Engineer: The target is a C2H2-type domain-containing protein: MLTIDCKDVLSIKNELLVYVADKVAAIPTLKQHQFTLSTFDDDDIIDADLVISAIKEYLDSIDEGKNFAVISNDRKINITSISGRVIERESVEQSEMFTCTHCGFVTRYQVELNVHMRIHYL

The starting nanobody, numbered sequentially along its chain, is: EVQLVESGGGLVQPGGSLRLSCTASGMISFIFSMGWYRQAPGNQRELAATILFSGRTKYADSVKGRFTISRDKNTVYLQMNSLKPEDTAVYYCHLVMLSGDDGFEDYWGQGTQVTVSS

All structures and effects on binding here are computed, not measured.

The first trial makes Ser33Leu and His94Val in the binder. What happens?

Analyst: Ser33 rests against target Phe40, and His94 grazes target Ile27. The variant ranks far worse than the start and cannot be placed reliably. Leucine may crowd Phe40, but neither replacement is tested alone.

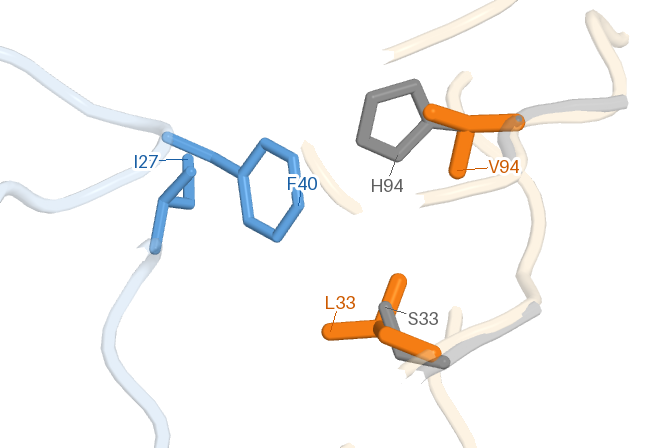
Ser33Leu and His94Val near target Ile27 and Phe40, with old side chains gray, new ones orange and target residues blue. Dashes in these pictures mark polar contacts in a single prediction; the text follows the consensus of the predictions, so the two can differ.

Engineer: What about Ser54Asn with Asp102Ser?

Analyst: Ser54 in CDR2 hydrogen-bonds to target Asp22, while Asp102 brushes target Leu30. The pair is predicted to be very damaging, and no dependable pose emerges. Asparagine may be too long to preserve serine's bond.

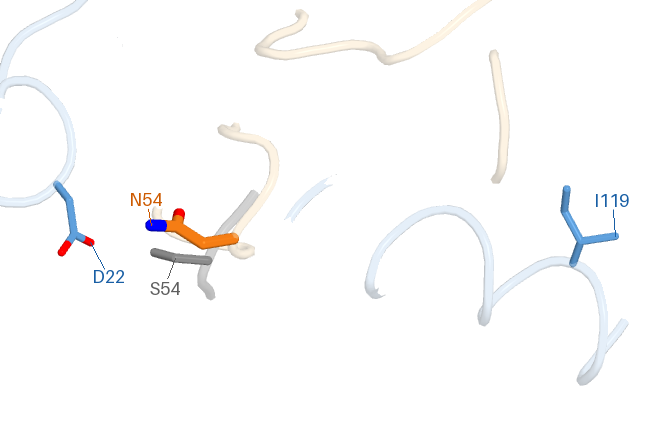
Ser54Asn beside target Asp22 and Ile119.

Engineer: And Ser29Asn, Ser33Thr, Ser54Arg and Phe104Glu together?

Analyst: The serines contact target Tyr109, Phe40 and Asp22 respectively, and Phe104 lies against target Leu17, Val18 and Pro28. This scores far below the start, with no trustworthy placement. Putting a charge on that hydrophobic patch is one plausible cause.

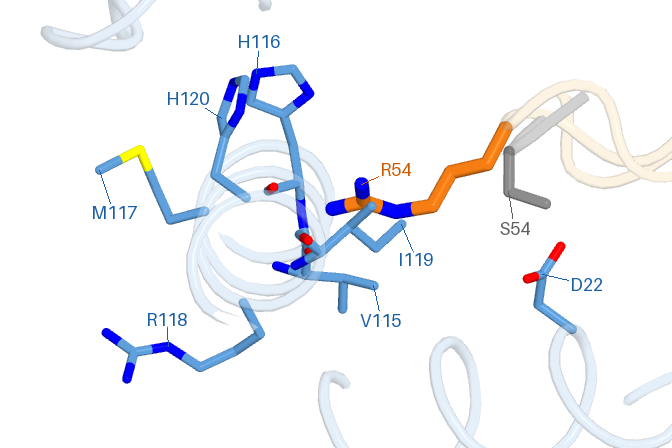
Ser54Arg laid onto the earlier pose, near target Asp22, Val115 and Ile119.

Engineer: What does Ser99Leu do alone?

Analyst: Ser99, in CDR3, has no stable contact with the target. The replacement is predicted to be harmless but no help, so the start remains the running best. Leucine finds no steady partner either, which probably explains it.

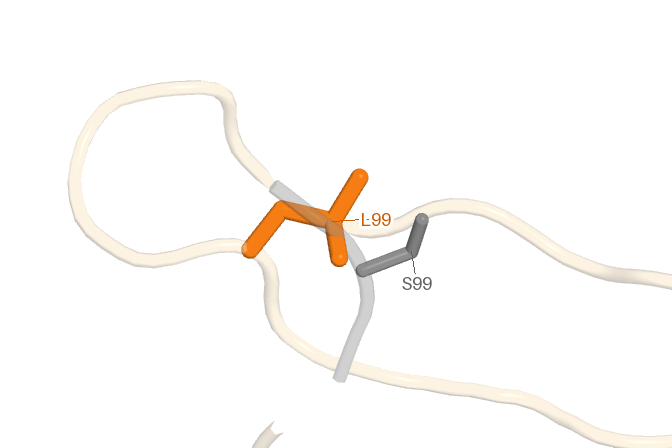
Ser99Leu, with no target residue near enough to draw.

Engineer: How do Ser33Ala and Asp106His fare?

Analyst: Ser33 touches target Phe40, while Asp106 has no lasting contact. The modelled interface improves, making this the running best. Alanine keeps the Phe40 contact, and histidine reaches target Ile27. A small nonpolar group may suit the aromatic ring, or the added packing may be responsible.

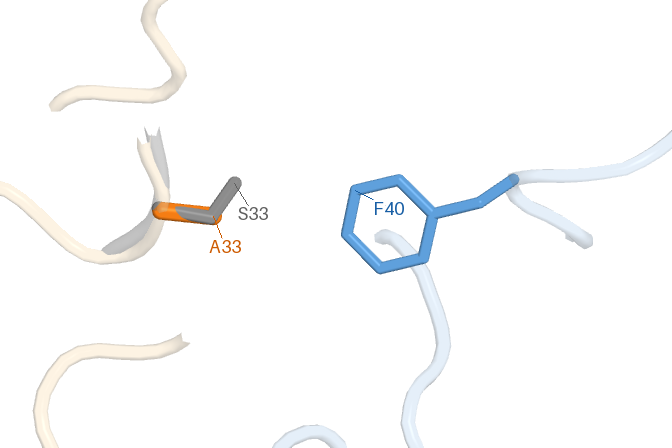
Ser33Ala beside target Phe40.

Engineer: With those carried forward, what about Val96Ile?

Analyst: In the running best, Val96 of CDR3 makes no steady target contact. The variant ranks better and is kept. Isoleucine meets target Ile27 and Phe40, so its extra carbon probably fills a hydrophobic gap.

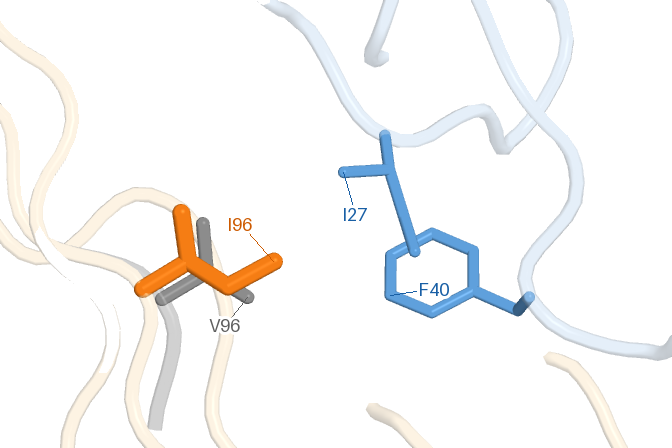
Val96Ile with target Ile27 and Phe40.

Engineer: What comes of Phe30Ile, Leu52Ser, Arg56Lys and His106Asp?

Analyst: Phe30 contacts target Val18 and Glu112, and Leu52 contacts target Asp22, Ala25 and Phe40. Arg56 forms a salt bridge with target Asp22, and His106 now just grazes target Ile27. The modelled interface deteriorates sharply, leaving no reliable pose. Reduced hydrophobic bulk at binder positions 30 and 52 may contribute.

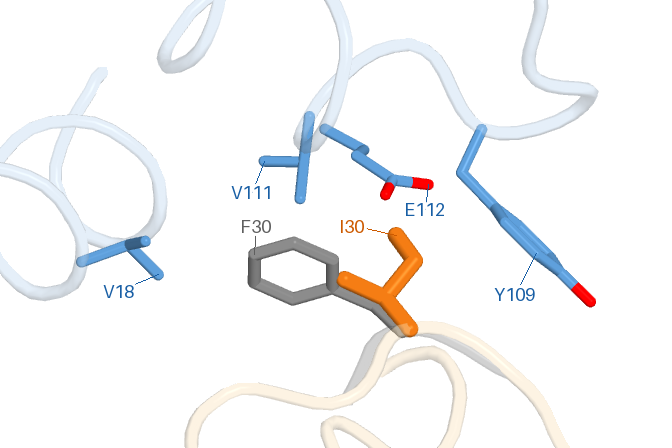
Phe30Ile laid onto the earlier pose, near target Val18, Tyr109 and Glu112.

Engineer: And Ile28Leu, Met97Leu, Leu98Tyr and Ser99Leu?

Analyst: Ile28 brushes target Tyr109, Leu98 skims target Val18, Leu30 and Val111, and the other two have no stable contacts. The set is predicted to be advantageous and becomes the running best.

Tyr98 lies against target Val18, Tyr109 and Val111 and hydrogen-bonds to target Asn14, which also gains a bond from binder Asp101. Leu99 grazes Tyr109, while Leu28 and Leu97 have no steady partners. Tyrosine, offering both a ring and a hydroxyl, is the likeliest contributor, though this trial does not isolate it.

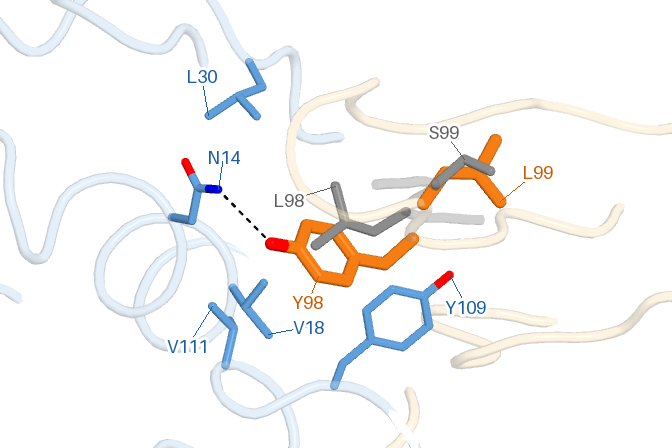
Leu98Tyr and Ser99Leu near target Asn14, Val18, Tyr109 and Val111.

Engineer: On that design, what does Thr50Ser do?

Analyst: Thr50 in CDR2 sits against target Phe40. The variant ranks about the same and is not kept. Serine holds the contact and binder Leu52 also reaches the ring, so threonine's methyl seems dispensable.

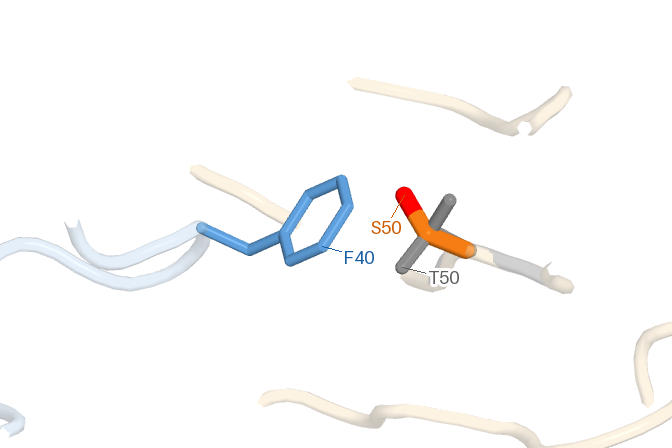
Thr50Ser beside target Phe40.

Engineer: What if Thr50Ser comes with Phe30Ser, Ser54Thr and Gly100Asp?

Analyst: Phe30 covers target Val18, Tyr109 and Glu112, Ser54 bonds to target Asp22, and Gly100 lightly touches target Asn14, Leu30 and Tyr109. The combination is predicted to be very harmful, and its placement is uncertain. Since Thr50Ser alone is tolerated, suspicion falls on the others, perhaps the lost ring or a branched side chain beside Asp22.

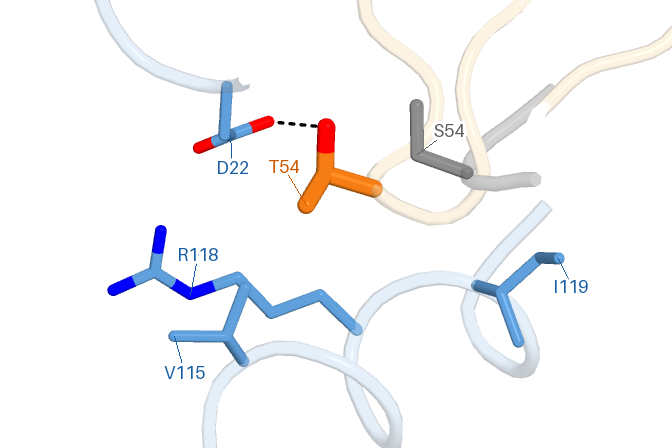
Ser54Thr near target Asp22, Val115, Arg118 and Ile119.

Engineer: How about Phe53Tyr?

Analyst: Phe53 nestles among target Val18, Asp22, Val115 and Ile119. The variant scores about level with the running best, which stays. Tyrosine contacts target Glu112 instead, and the contacts do not explain why that trade costs so little.

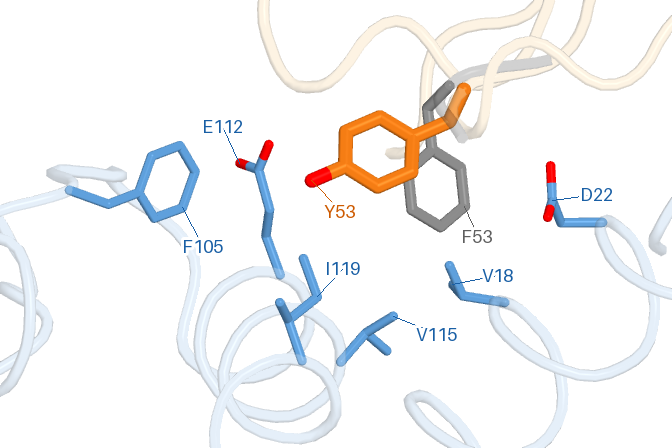
Phe53Tyr among target Val18, Asp22, Glu112, Val115 and Ile119.

Engineer: And Phe104Ile?

Analyst: Phe104 in CDR3 leans on target Leu17 and Pro28. The replacement is predicted to be tolerated, without gain, and is not adopted. Isoleucine retains Pro28, suggesting that a smaller hydrophobic side chain suffices.

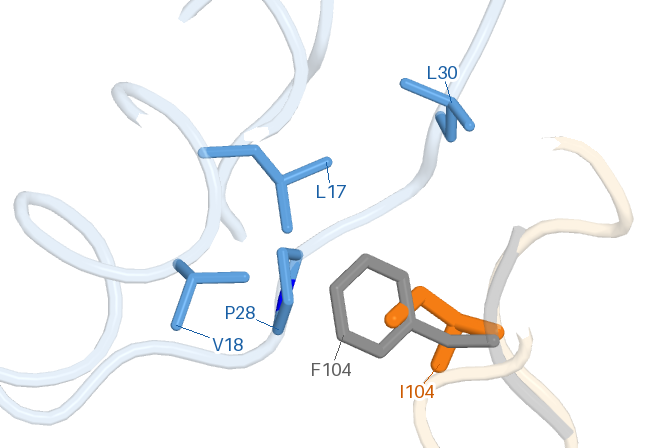
Phe104Ile near target Leu17, Val18, Pro28 and Leu30.

Engineer: What happens with Arg56Gly?

Analyst: Arg56 hydrogen-bonds to the backbone of target Asp22 and Lys23, close to that lysine's positive charge. The ranking hardly moves, and the running best stands. Glycine has no steady contact, so relief from repulsion may offset the lost bonds.

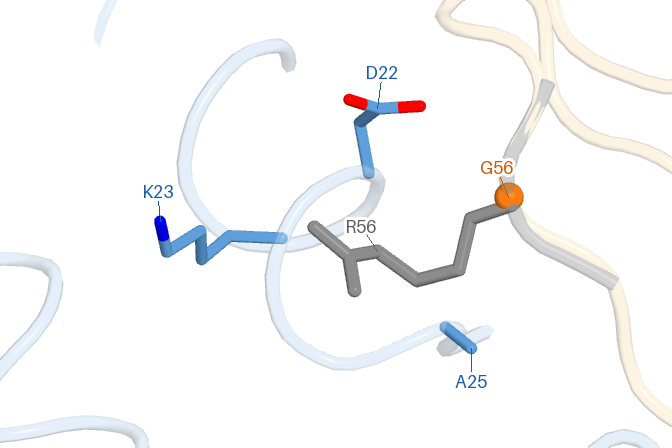
Arg56Gly beside target Asp22, Lys23 and Ala25.

Engineer: What about Phe30Asn, Phe32Glu, Leu52Val and Phe53Leu?

Analyst: The phenylalanines gather around target Val18, with Phe32 also touching target Ala21, Asp22 and Pro28. Leu52 meets target Asp22 and Ala25. This ranks far worse.

The pose shifts: Asn30 loses steady contact, and Glu32 brings a negative charge near Asp22. Val52 still packs, while Leu53 makes a backbone hydrogen bond to Asp22. Lost aromatic packing and charge repulsion are the likely causes.

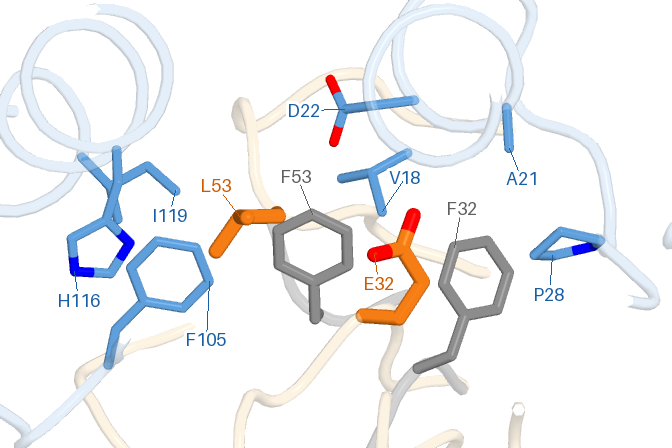
Phe32Glu and Phe53Leu near target Val18, Ala21, Asp22 and Ile119.

Engineer: How do Lys58His and Tyr98His compare?

Analyst: Lys58 touches target Ala25 and forms a salt bridge with target Asp44. Tyr98 engages target Asn14, Val18, Tyr109 and Val111. The pair scores below the running best. His58 offers Asp44 only a hydrogen bond, and His98 loses Val111 while gaining a bond to target Glu112. Either the missing salt bridge or the smaller ring could be responsible.

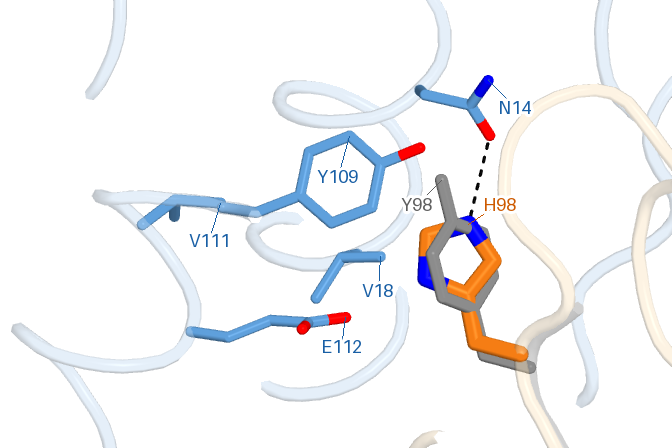
Tyr98His among target Asn14, Val18, Tyr109, Val111 and Glu112.

Engineer: And Leu99Arg with Glu105Gln?

Analyst: Leu99 skims target Tyr109, and binder Glu105 has no stable partner. The modelled interface neither improves nor deteriorates appreciably, so neither is kept. Arginine likewise skims Tyr109 and glutamine stays free, suggesting that both positions are peripheral.

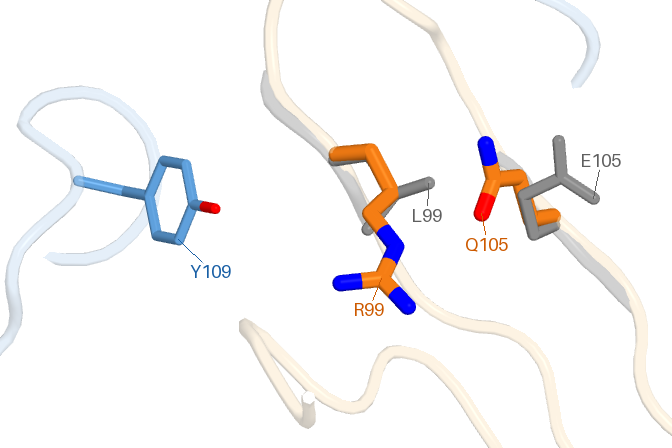
Leu99Arg and Glu105Gln with target Tyr109.

Engineer: What does Glu105Pro do?

Analyst: Again the glutamate has no steady contact to lose. The variant ranks about the same and is not adopted. Proline makes none either. Binder Phe104 gains packing on target Val18 and Leu30, while Tyr98 loses its bond to target Asn14 and Ser29 leaves target Tyr109, changes that may cancel.

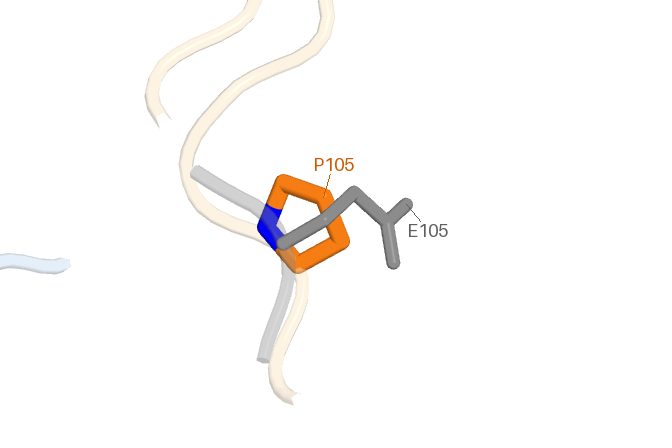
Glu105Pro, with no target residue near enough to draw.

Engineer: Which design is best overall?

Analyst: The one carrying Ile28Leu, Ser33Ala, Val96Ile, Met97Leu, Leu98Tyr, Ser99Leu and Asp106His. It ranks far better than the start and has a confidently predicted interface: EVQLVESGGGLVQPGGSLRLSCTASGMLSFIFAMGWYRQAPGNQRELAATILFSGRTKYADSVKGRFTISRDKNTVYLQMNSLKPEDTAVYYCHLILYLGDDGFEHYWGQGTQVTVSS

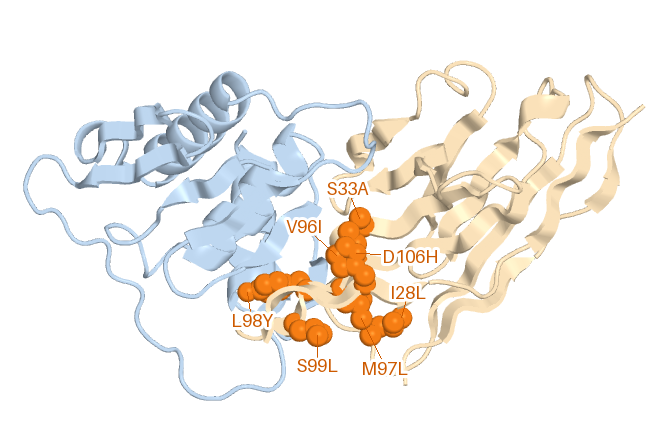
The final complex, with the target pale blue, the binder pale orange and side chains that differ from the start as orange spheres.

Engineer: What does this target want from a binder?

Analyst: The predictions favor hydrophobic cover around target Val18, supplied by binder Phe30, Phe32, Phe53 and Tyr98, whose hydroxyl also reaches target Asn14. Binder position 53 accepts tyrosine, and position 104 accepts isoleucine against target Pro28.

Around target Ile27 and Phe40, they favor isoleucine at binder position 96, the only gain isolated to one replacement, with small side chains at 33 and 50. Framework Tyr37 and Leu47 also engage Phe40 but are never varied. The target's acidic residues are met by a short hydrogen-bond donor, Ser54, at Asp22 and a positive charge, Lys58, at Asp44. Binder positions 56, 99 and 105 appear permissive.

The predictions argue against stripping the aromatic cluster, placing acidic side chains at binder positions 32 or 104, and enlarging 33 or 54. Each of those warnings is an inference from replacements made in combination.